Designing a minibinder against a Boletales thioredoxin domain

The target was a thioredoxin domain-containing protein from the fungal order Boletales, possibly one domain of a longer chain.

Target sequence: MPFNPIDDAQDFTRIINSGKTVLIDFHAEWSGLCRSTSQQFSELSDTFVRIGVDFYRVNVDELEDVVMEADVRVVPTYMVFKDGKKVGHATGVDGLSLHKLMGSYMTGCEVVA

The starting design was a 79-residue minibinder: GKKLVTISYDGAEVSFNVDTDKDIAYLFPLPNEKSGLRIFGAVEVDPDTGELTLRVLKQSSKNGTKVTADDLDMLVEDQ

Predicted starting complex, target first:
Amino acid sequence: MPFNPIDDAQDFTRIINSGKTVLIDFHAEWSGLCRSTSQQFSELSDTFVRIGVDFYRVNVDELEDVVMEADVRVVPTYMVFKDGKKVGHATGVDGLSLHKLMGSYMTGCEVVA
Amino acid sequence: GKKLVTISYDGAEVSFNVDTDKDIAYLFPLPNEKSGLRIFGAVEVDPDTGELTLRVLKQSSKNGTKVTADDLDMLVEDQ
């Protein structure tokens, strides 16, 4: 399962500027909802790695400077970055919101069948 | 329902909207430039009861002051 934690702020900067579309899950270990969505996030990452979307996670307890700089106000929050810019986000408690976020950024992507 | 939550300590305060029907948590900074105390905290919602739980996630101070969630004041107002 390609599950890639972000361990420090320099890695965050490098990753969002990688030239790839990157989805980042901002989560907290003390949040029950964040724990229940982690498996969905992991399963979704397997699907989208094949089309060039990299998946990462940030623990808000460990990288508060990144959380504040990204203007993350709630957990769980999923943000999509491309070329160093936030291009979308979703906050919420259901998998439908995450699927909608991914769909909106995958509409123009060519998927090799 | 929608609530306005105000967190305060030692003359510093921050306010934000909270939806108590959703199982999400709200992150907030509470800087105090006069004292140099900086708090990073969270308000966690229990959507079954509507109860709010206040957490201190990280803090720093110039004089070693340590704050717990019990030290913070939380005011909740209906919207």

The site consisted mostly of target loops, which supplied W30, V60, D61, V72 to P76 and T91 to V93, while helices added L33, E64, D65, V67 and M68. All structures and outcomes here were computed, by predicting each complex and assessing its interface, and none was measured.

Initially, binder residues A25 to L27 ran alongside target R73 to V75, while the binder's fourth and fifth strands faced target W30 and the helix bearing E64. Each mutant was made from the best binder so far, called the working design, and compared with it. Mutations always refer to the binder.

1. With D23Y, Y26Q and L57Y, the modelled interface deteriorated sharply. Binder loop residue D23 had rested against target L33, while Y26 in strand 3 had met target V74 and L57 in strand 5 had met target W30. Losing the aromatic ring beside a valine may have mattered, but the mutant could not be placed reliably, so its contacts were unknown.

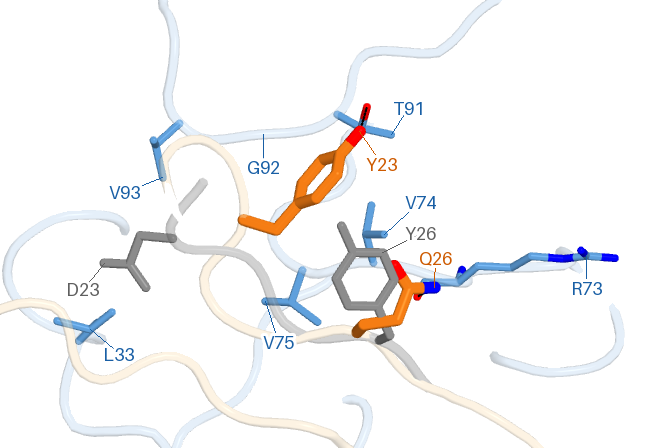
D23Y and Y26Q are shown near target L33, V74 and V93, with old side chains gray, new ones orange and target residues blue. Only one of the repeated predictions is pictured each time, with dashes for its possible hydrogen bonds; the description keeps to bonds found in a majority of the models.

2. I24F, F40M and L57R were predicted to diminish binding greatly. Binder loop residue I24 had only grazed the target, but F40 in strand 4 had covered target E64, V67 and M68. No dependable arrangement emerged. Removing that ring, enlarging the loop residue or putting a charge beside target W30 could each have contributed.

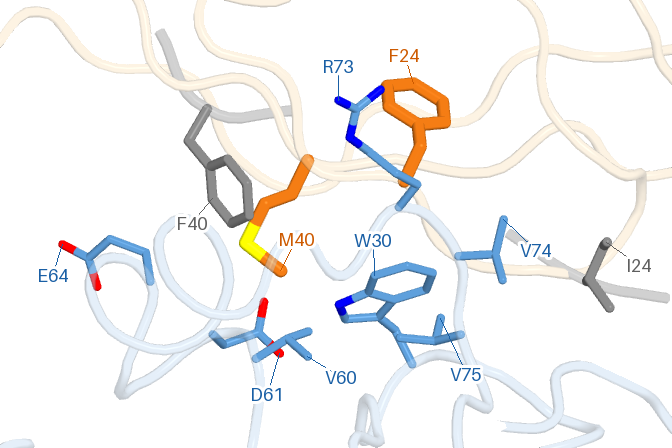
F40M and I24F are overlaid on the working design's pose, with target W30, E64, V74 and V75.

3. Combining L27Q, R55M and L57P made the modelled interface deteriorate severely. In strand 3, binder L27 had nestled among target V60, R73 and V75, forming a backbone hydrogen bond with R73. Binder R55 and L57 had both touched target W30. The mutant's placement was uncertain, perhaps because glutamine is polar for that hydrophobic patch or because proline disrupts strands.

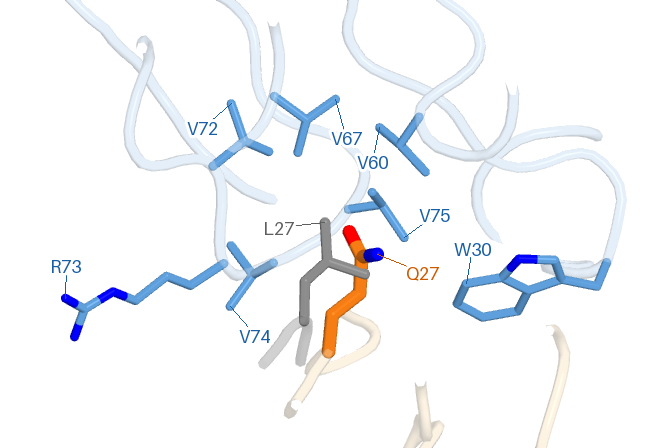
L27Q is shown among target V60, R73 and V75.

4. A large loss of binding was predicted for L27E with L57K. Both binder leucines had lain against largely nonpolar target surface, and both became charged. The cost of burying charge plausibly explained why no convincing complex formed, although the two effects could not be separated.

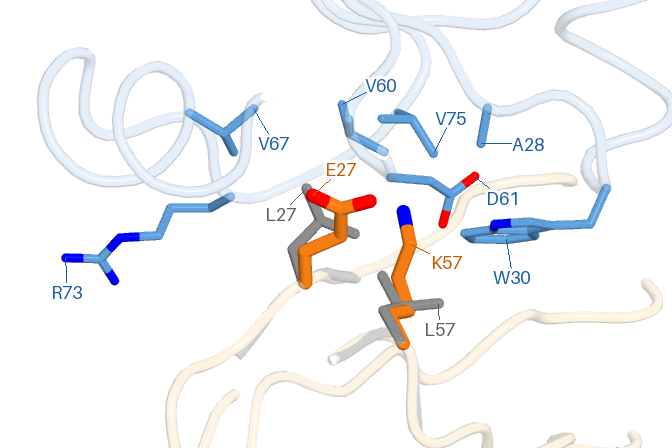
L27E and L57K are superimposed on the working design's pose, near target W30, V60, D61 and V75.

5. The modelled interface deteriorated with E44V, R55K and L57H. All three original side chains had touched target W30. Binder V44 and H57 still did, and L27 gained a contact there, but K55 had no lasting partner. Arginine's flat end group may have suited the indole ring better than lysine did, though the other mutations could also have cost something.

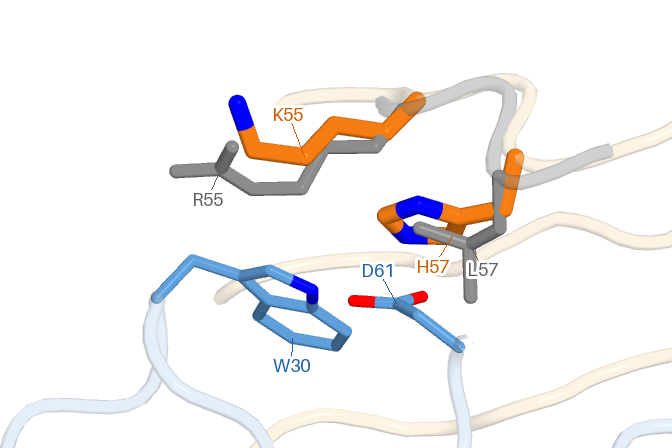
L57H and R55K appear beside target W30 and D61.

6. E44R, R55L and K58S together were predicted to diminish binding. In strand 4, binder R44 only brushed target W30, where glutamate had sat against it, while L55 kept its contact with the ring. Binder S58 exchanged lysine's packing against target E64 for a hydrogen bond. A looser fit around the tryptophan may have outweighed any gain from that bond.

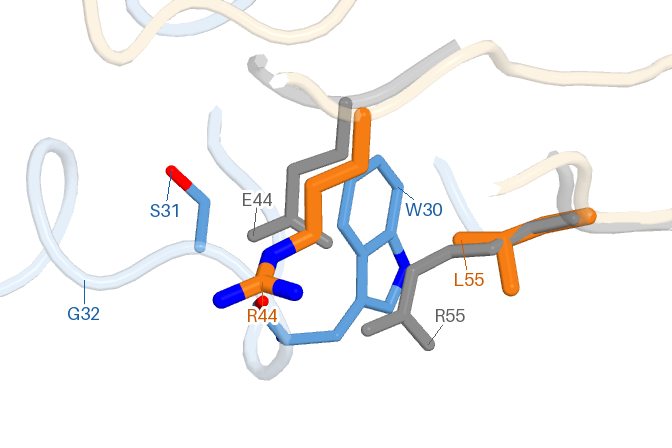
E44R and R55L are drawn with target W30, S31 and G32.

7. With Y26R, F40G and A42R, the modelled interface deteriorated drastically. Glycine removed the binder side chain that had covered target E64, V67 and M68. Arginines replaced both the tyrosine against target V74 and the small alanine against target W30. Lost packing and crowding were reasonable suspects, but there was no trustworthy complex to inspect.

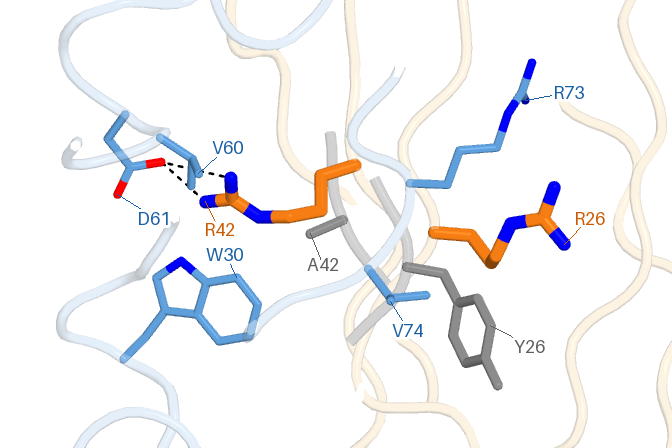
Y26R and A42R are shown with target W30, R73 and V74.

8. I24F, L27S and E44W were predicted to diminish binding substantially. The binder adopted a different pose. Its F24 occupied the patch around target V60, R73 and V75 and took over the backbone hydrogen bond to R73. Binder S27 moved to target M68, and W44 left target W30 for E64 and M68. Phenylalanine apparently filled the place leucine had vacated, yet its extensive contacts did not compensate for the rearrangement.

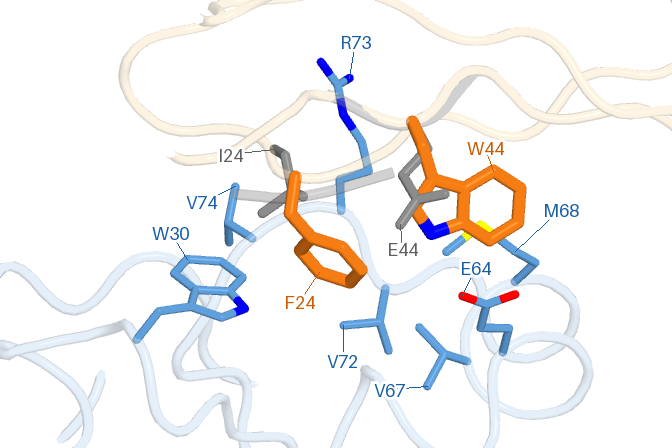
I24F and E44W are shown near target W30, E64, M68 and R73, with the old binder laid onto the mutant's pose.

9. The mutant carrying L27V, A42Q and L57F had a greatly deteriorated modelled interface. Valine kept binder position 27 hydrophobic but shortened its reach toward target V60 and V75, while the other mutations added bulk beside target W30. No reliable pose was found, so a mismatch of shape remained an inference.

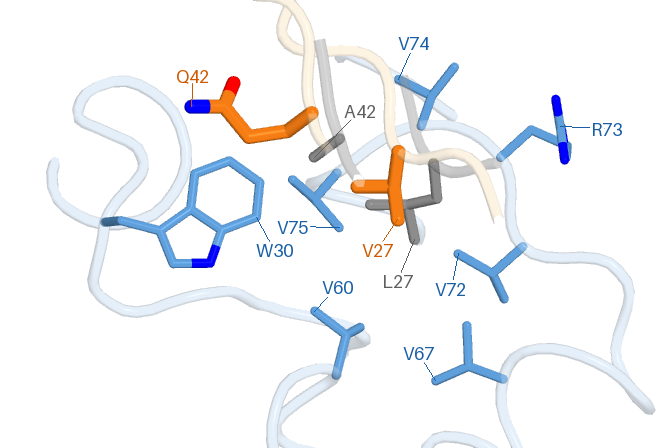
L27V and A42Q appear with target W30, V60, R73 and V75.

10. Predicted binding diminished steeply with A25M, A42S and L57Y. All three original residues had bordered target W30, and binder loop residue A25 had also made a backbone hydrogen bond with target V75. Larger or more polar side chains may have fitted poorly around the indole, but the mutant's position was too uncertain to tell.

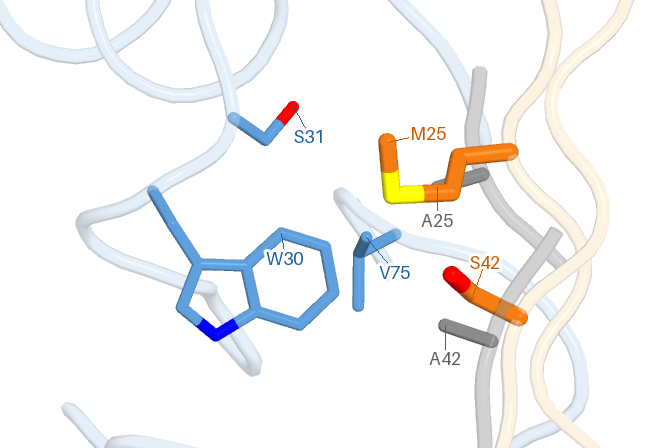
A25M and A42S are drawn near target W30, S31 and V75.

11. L27K alone made the modelled interface deteriorate severely. Replacing the leucine seated among target V60, R73 and V75 was enough to leave the binder without a credible pose. Lysine would have brought a positive charge into a hydrophobic patch next to an arginine. Together with the earlier mutants at this position, the result suggested a need for both leucine's nonpolar character and its shape.

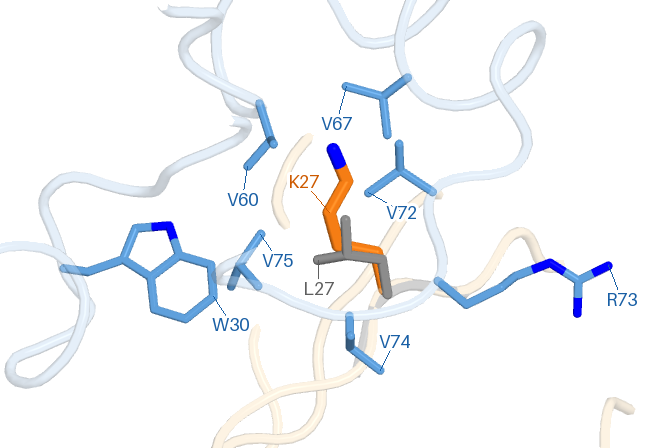
L27K is overlaid on the working design's pose, among target V60, R73 and V75.

12. On its own, L57P was predicted to diminish binding. Binder position 57 left target W30 and touched D61 instead, and binder P29 lost target M68. New contacts elsewhere, including a salt bridge from binder R38 to target E64, did not make up the difference. Proline probably lacked the reach to cover the indole and may have strained strand 5.

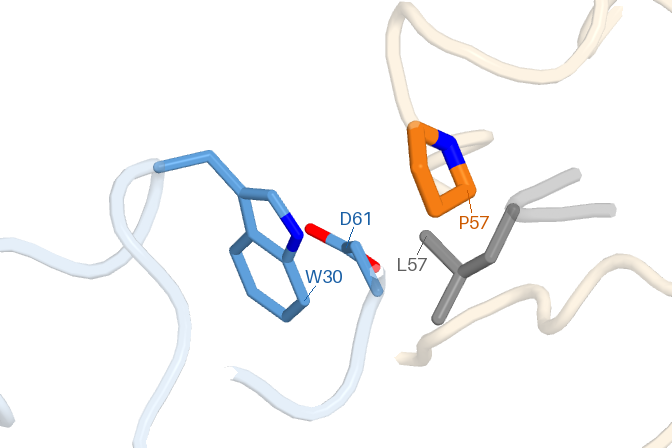
L57P is shown beside target W30 and D61.

13. A25V left the modelled interface essentially unchanged. Valine preserved the contact with target W30 and the backbone hydrogen bond to target V75, and added packing against V75. Binder I24 also settled against target V74. The position evidently tolerated a slightly larger side chain, but the extra contacts brought no clear benefit, and alanine was kept.

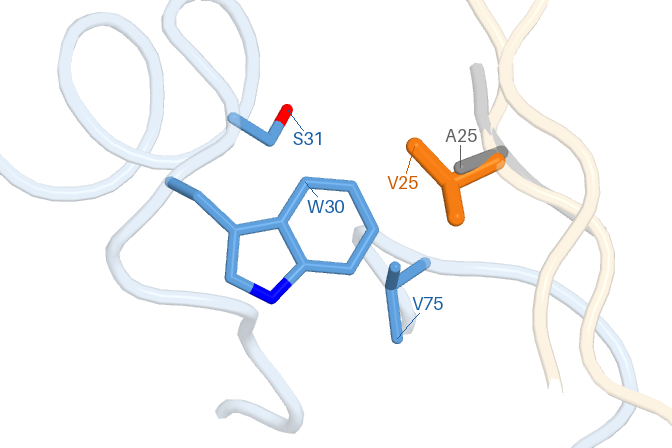
A25V appears with target W30, S31 and V75.

14. With P29R and L57M, the modelled interface improved. In strand 3, binder R29 lay against target M68, as proline had. Binder M57 retained target W30 and extended to V60 and D61. Methionine's flexible chain may have followed this surface more closely, and removing proline may have eased the strand, but neither mutation was tested alone. Both entered the working design.

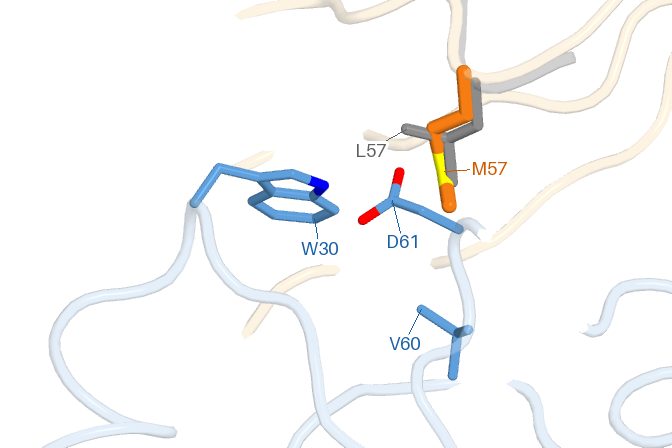
L57M is drawn with target W30, V60 and D61.

15. G1S made no appreciable difference to predicted binding. Neither glycine nor serine at the binder's amino terminus had a persistent contact with the target, so the added hydroxyl had no evident role. The mutation was not retained.

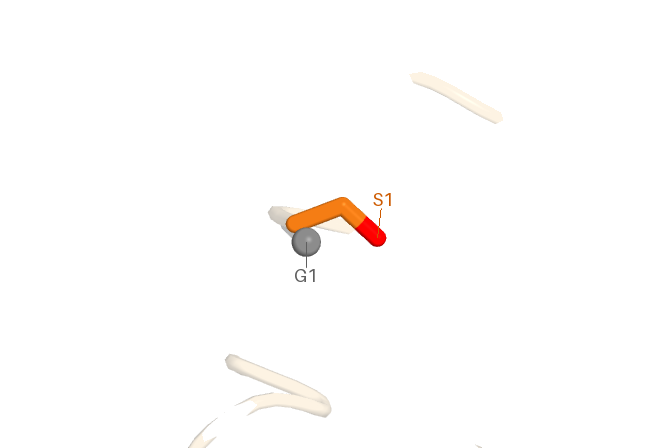
G1S is shown with no target residue close enough to draw.

16. F40E and M57K caused the modelled interface to deteriorate markedly. Binder F40 had covered target E64 and V67, whereas E40 put a negative charge close to E64. Binder K57 kept target W30 and formed a salt bridge with D61, but lost V60. Binder K58 also gained a salt bridge, to target E64. Charge repulsion and lost hydrophobic packing seemingly outweighed the new ion pairs.

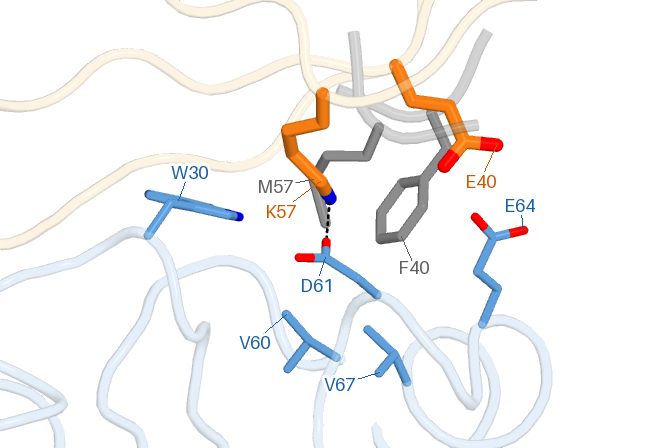
M57K and F40E appear with target W30, V60, D61, E64 and V67.

17. I24V, L37Q and K58S were predicted to boost binding. In the working design, I24 had touched target V74, and the smaller V24 also reached target V75 and T91. Binder S58 hydrogen-bonded to target E64, which lysine had by then only skimmed. Position 37 in strand 4 had no stable target contact before or after. A closer loop fit and the hydrogen bond were both plausible contributors, and all three mutations were carried forward.

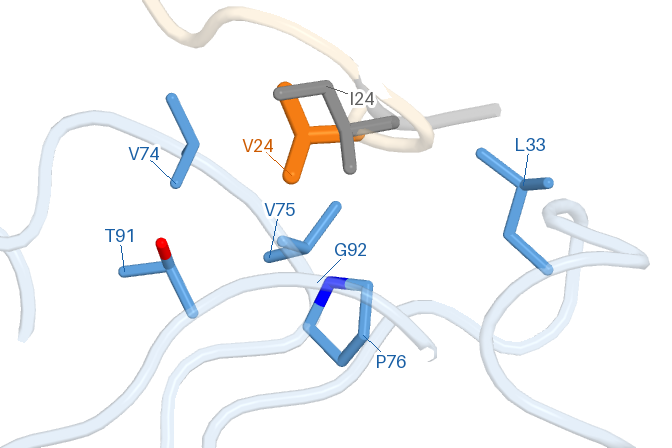
I24V is shown near target V74, V75 and T91.

18. The modelled interface deteriorated with V24I and R55L. The restored isoleucine touched target G92 in place of V74, V75 and T91. Binder L55 still met target W30, but M57 lost target V60. This fitted a preference for valine in the loop, although R55L, also present in mutant 6, could have shared responsibility. The working design stayed as it was.

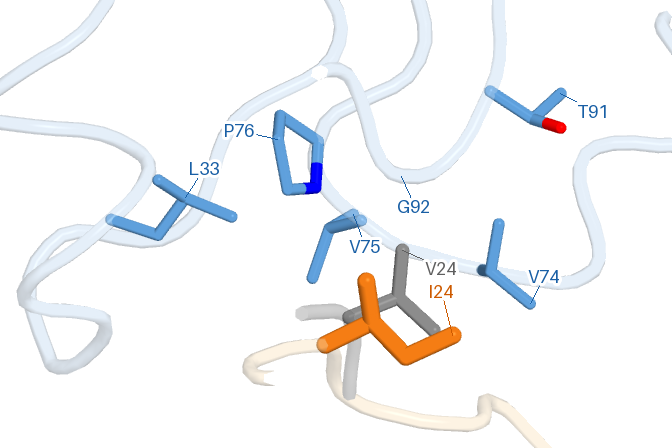
V24I is drawn with target V74, V75, T91 and G92.

19. P31K was predicted to boost binding. Neither proline nor lysine at this strand 3 position held a contact with the target, so the contacts did not explain the gain. An indirect effect on strand geometry or overall charge was possible. The mutation joined the working design.

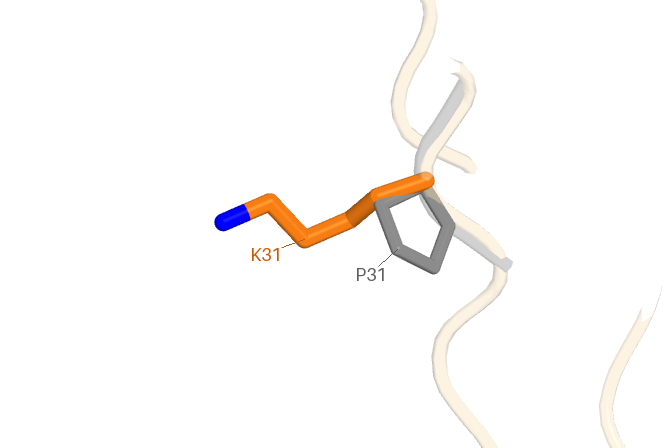
P31K is shown with no target residue near enough to include.

Mutant 19 was the best design overall. It carried I24V, P29R, P31K, L37Q, L57M and K58S, and its modelled interface was confidently predicted and greatly improved over the start.

Final sequence: GKKLVTISYDGAEVSFNVDTDKDVAYLFRLKNEKSGQRIFGAVEVDPDTGELTLRVMSQSSKNGTKVTADDLDMLVEDQ

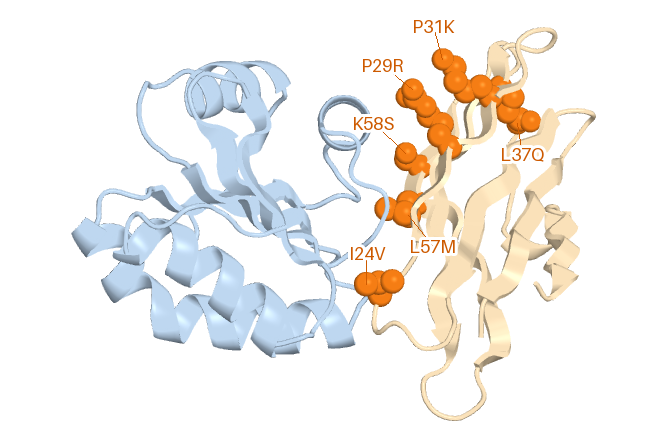
The whole final complex is shown with the target pale blue, the binder pale orange and side chains that differ from the start as orange spheres.

Against this target, the predictions favored a binder segment paired with target R73 to V75 through backbone hydrogen bonds from A25 and L27. Leucine at 27, seated among target V60, R73 and V75, was the clearest preference, since every mutant that replaced it fared far worse, although only lysine was tested alone. Nearby, the favored binder had a compact V24 against target V74 and T91, an aromatic Y26 against V74, and a small residue at 25, where alanine and valine served equally.

Target W30 was best surrounded by binder A25, A42, E44, R55 and a flexible hydrophobic M57 that also reached target V60. On the target helix, the predictions favored aromatic F40 over E64 and V67, with polar partners around it. In the final design, binder R29 and R38 formed salt bridges to target E64, and S58 hydrogen-bonded to it.

The predictions argued against charge or a shorter side chain at binder position 27, proline at 57, an acid at 40 and added bulk at 42, though several of these lessons came from combined mutations. Extra contacts and salt bridges did not by themselves ensure better predicted binding, and the gains came in designs that kept the central hydrophobic packing.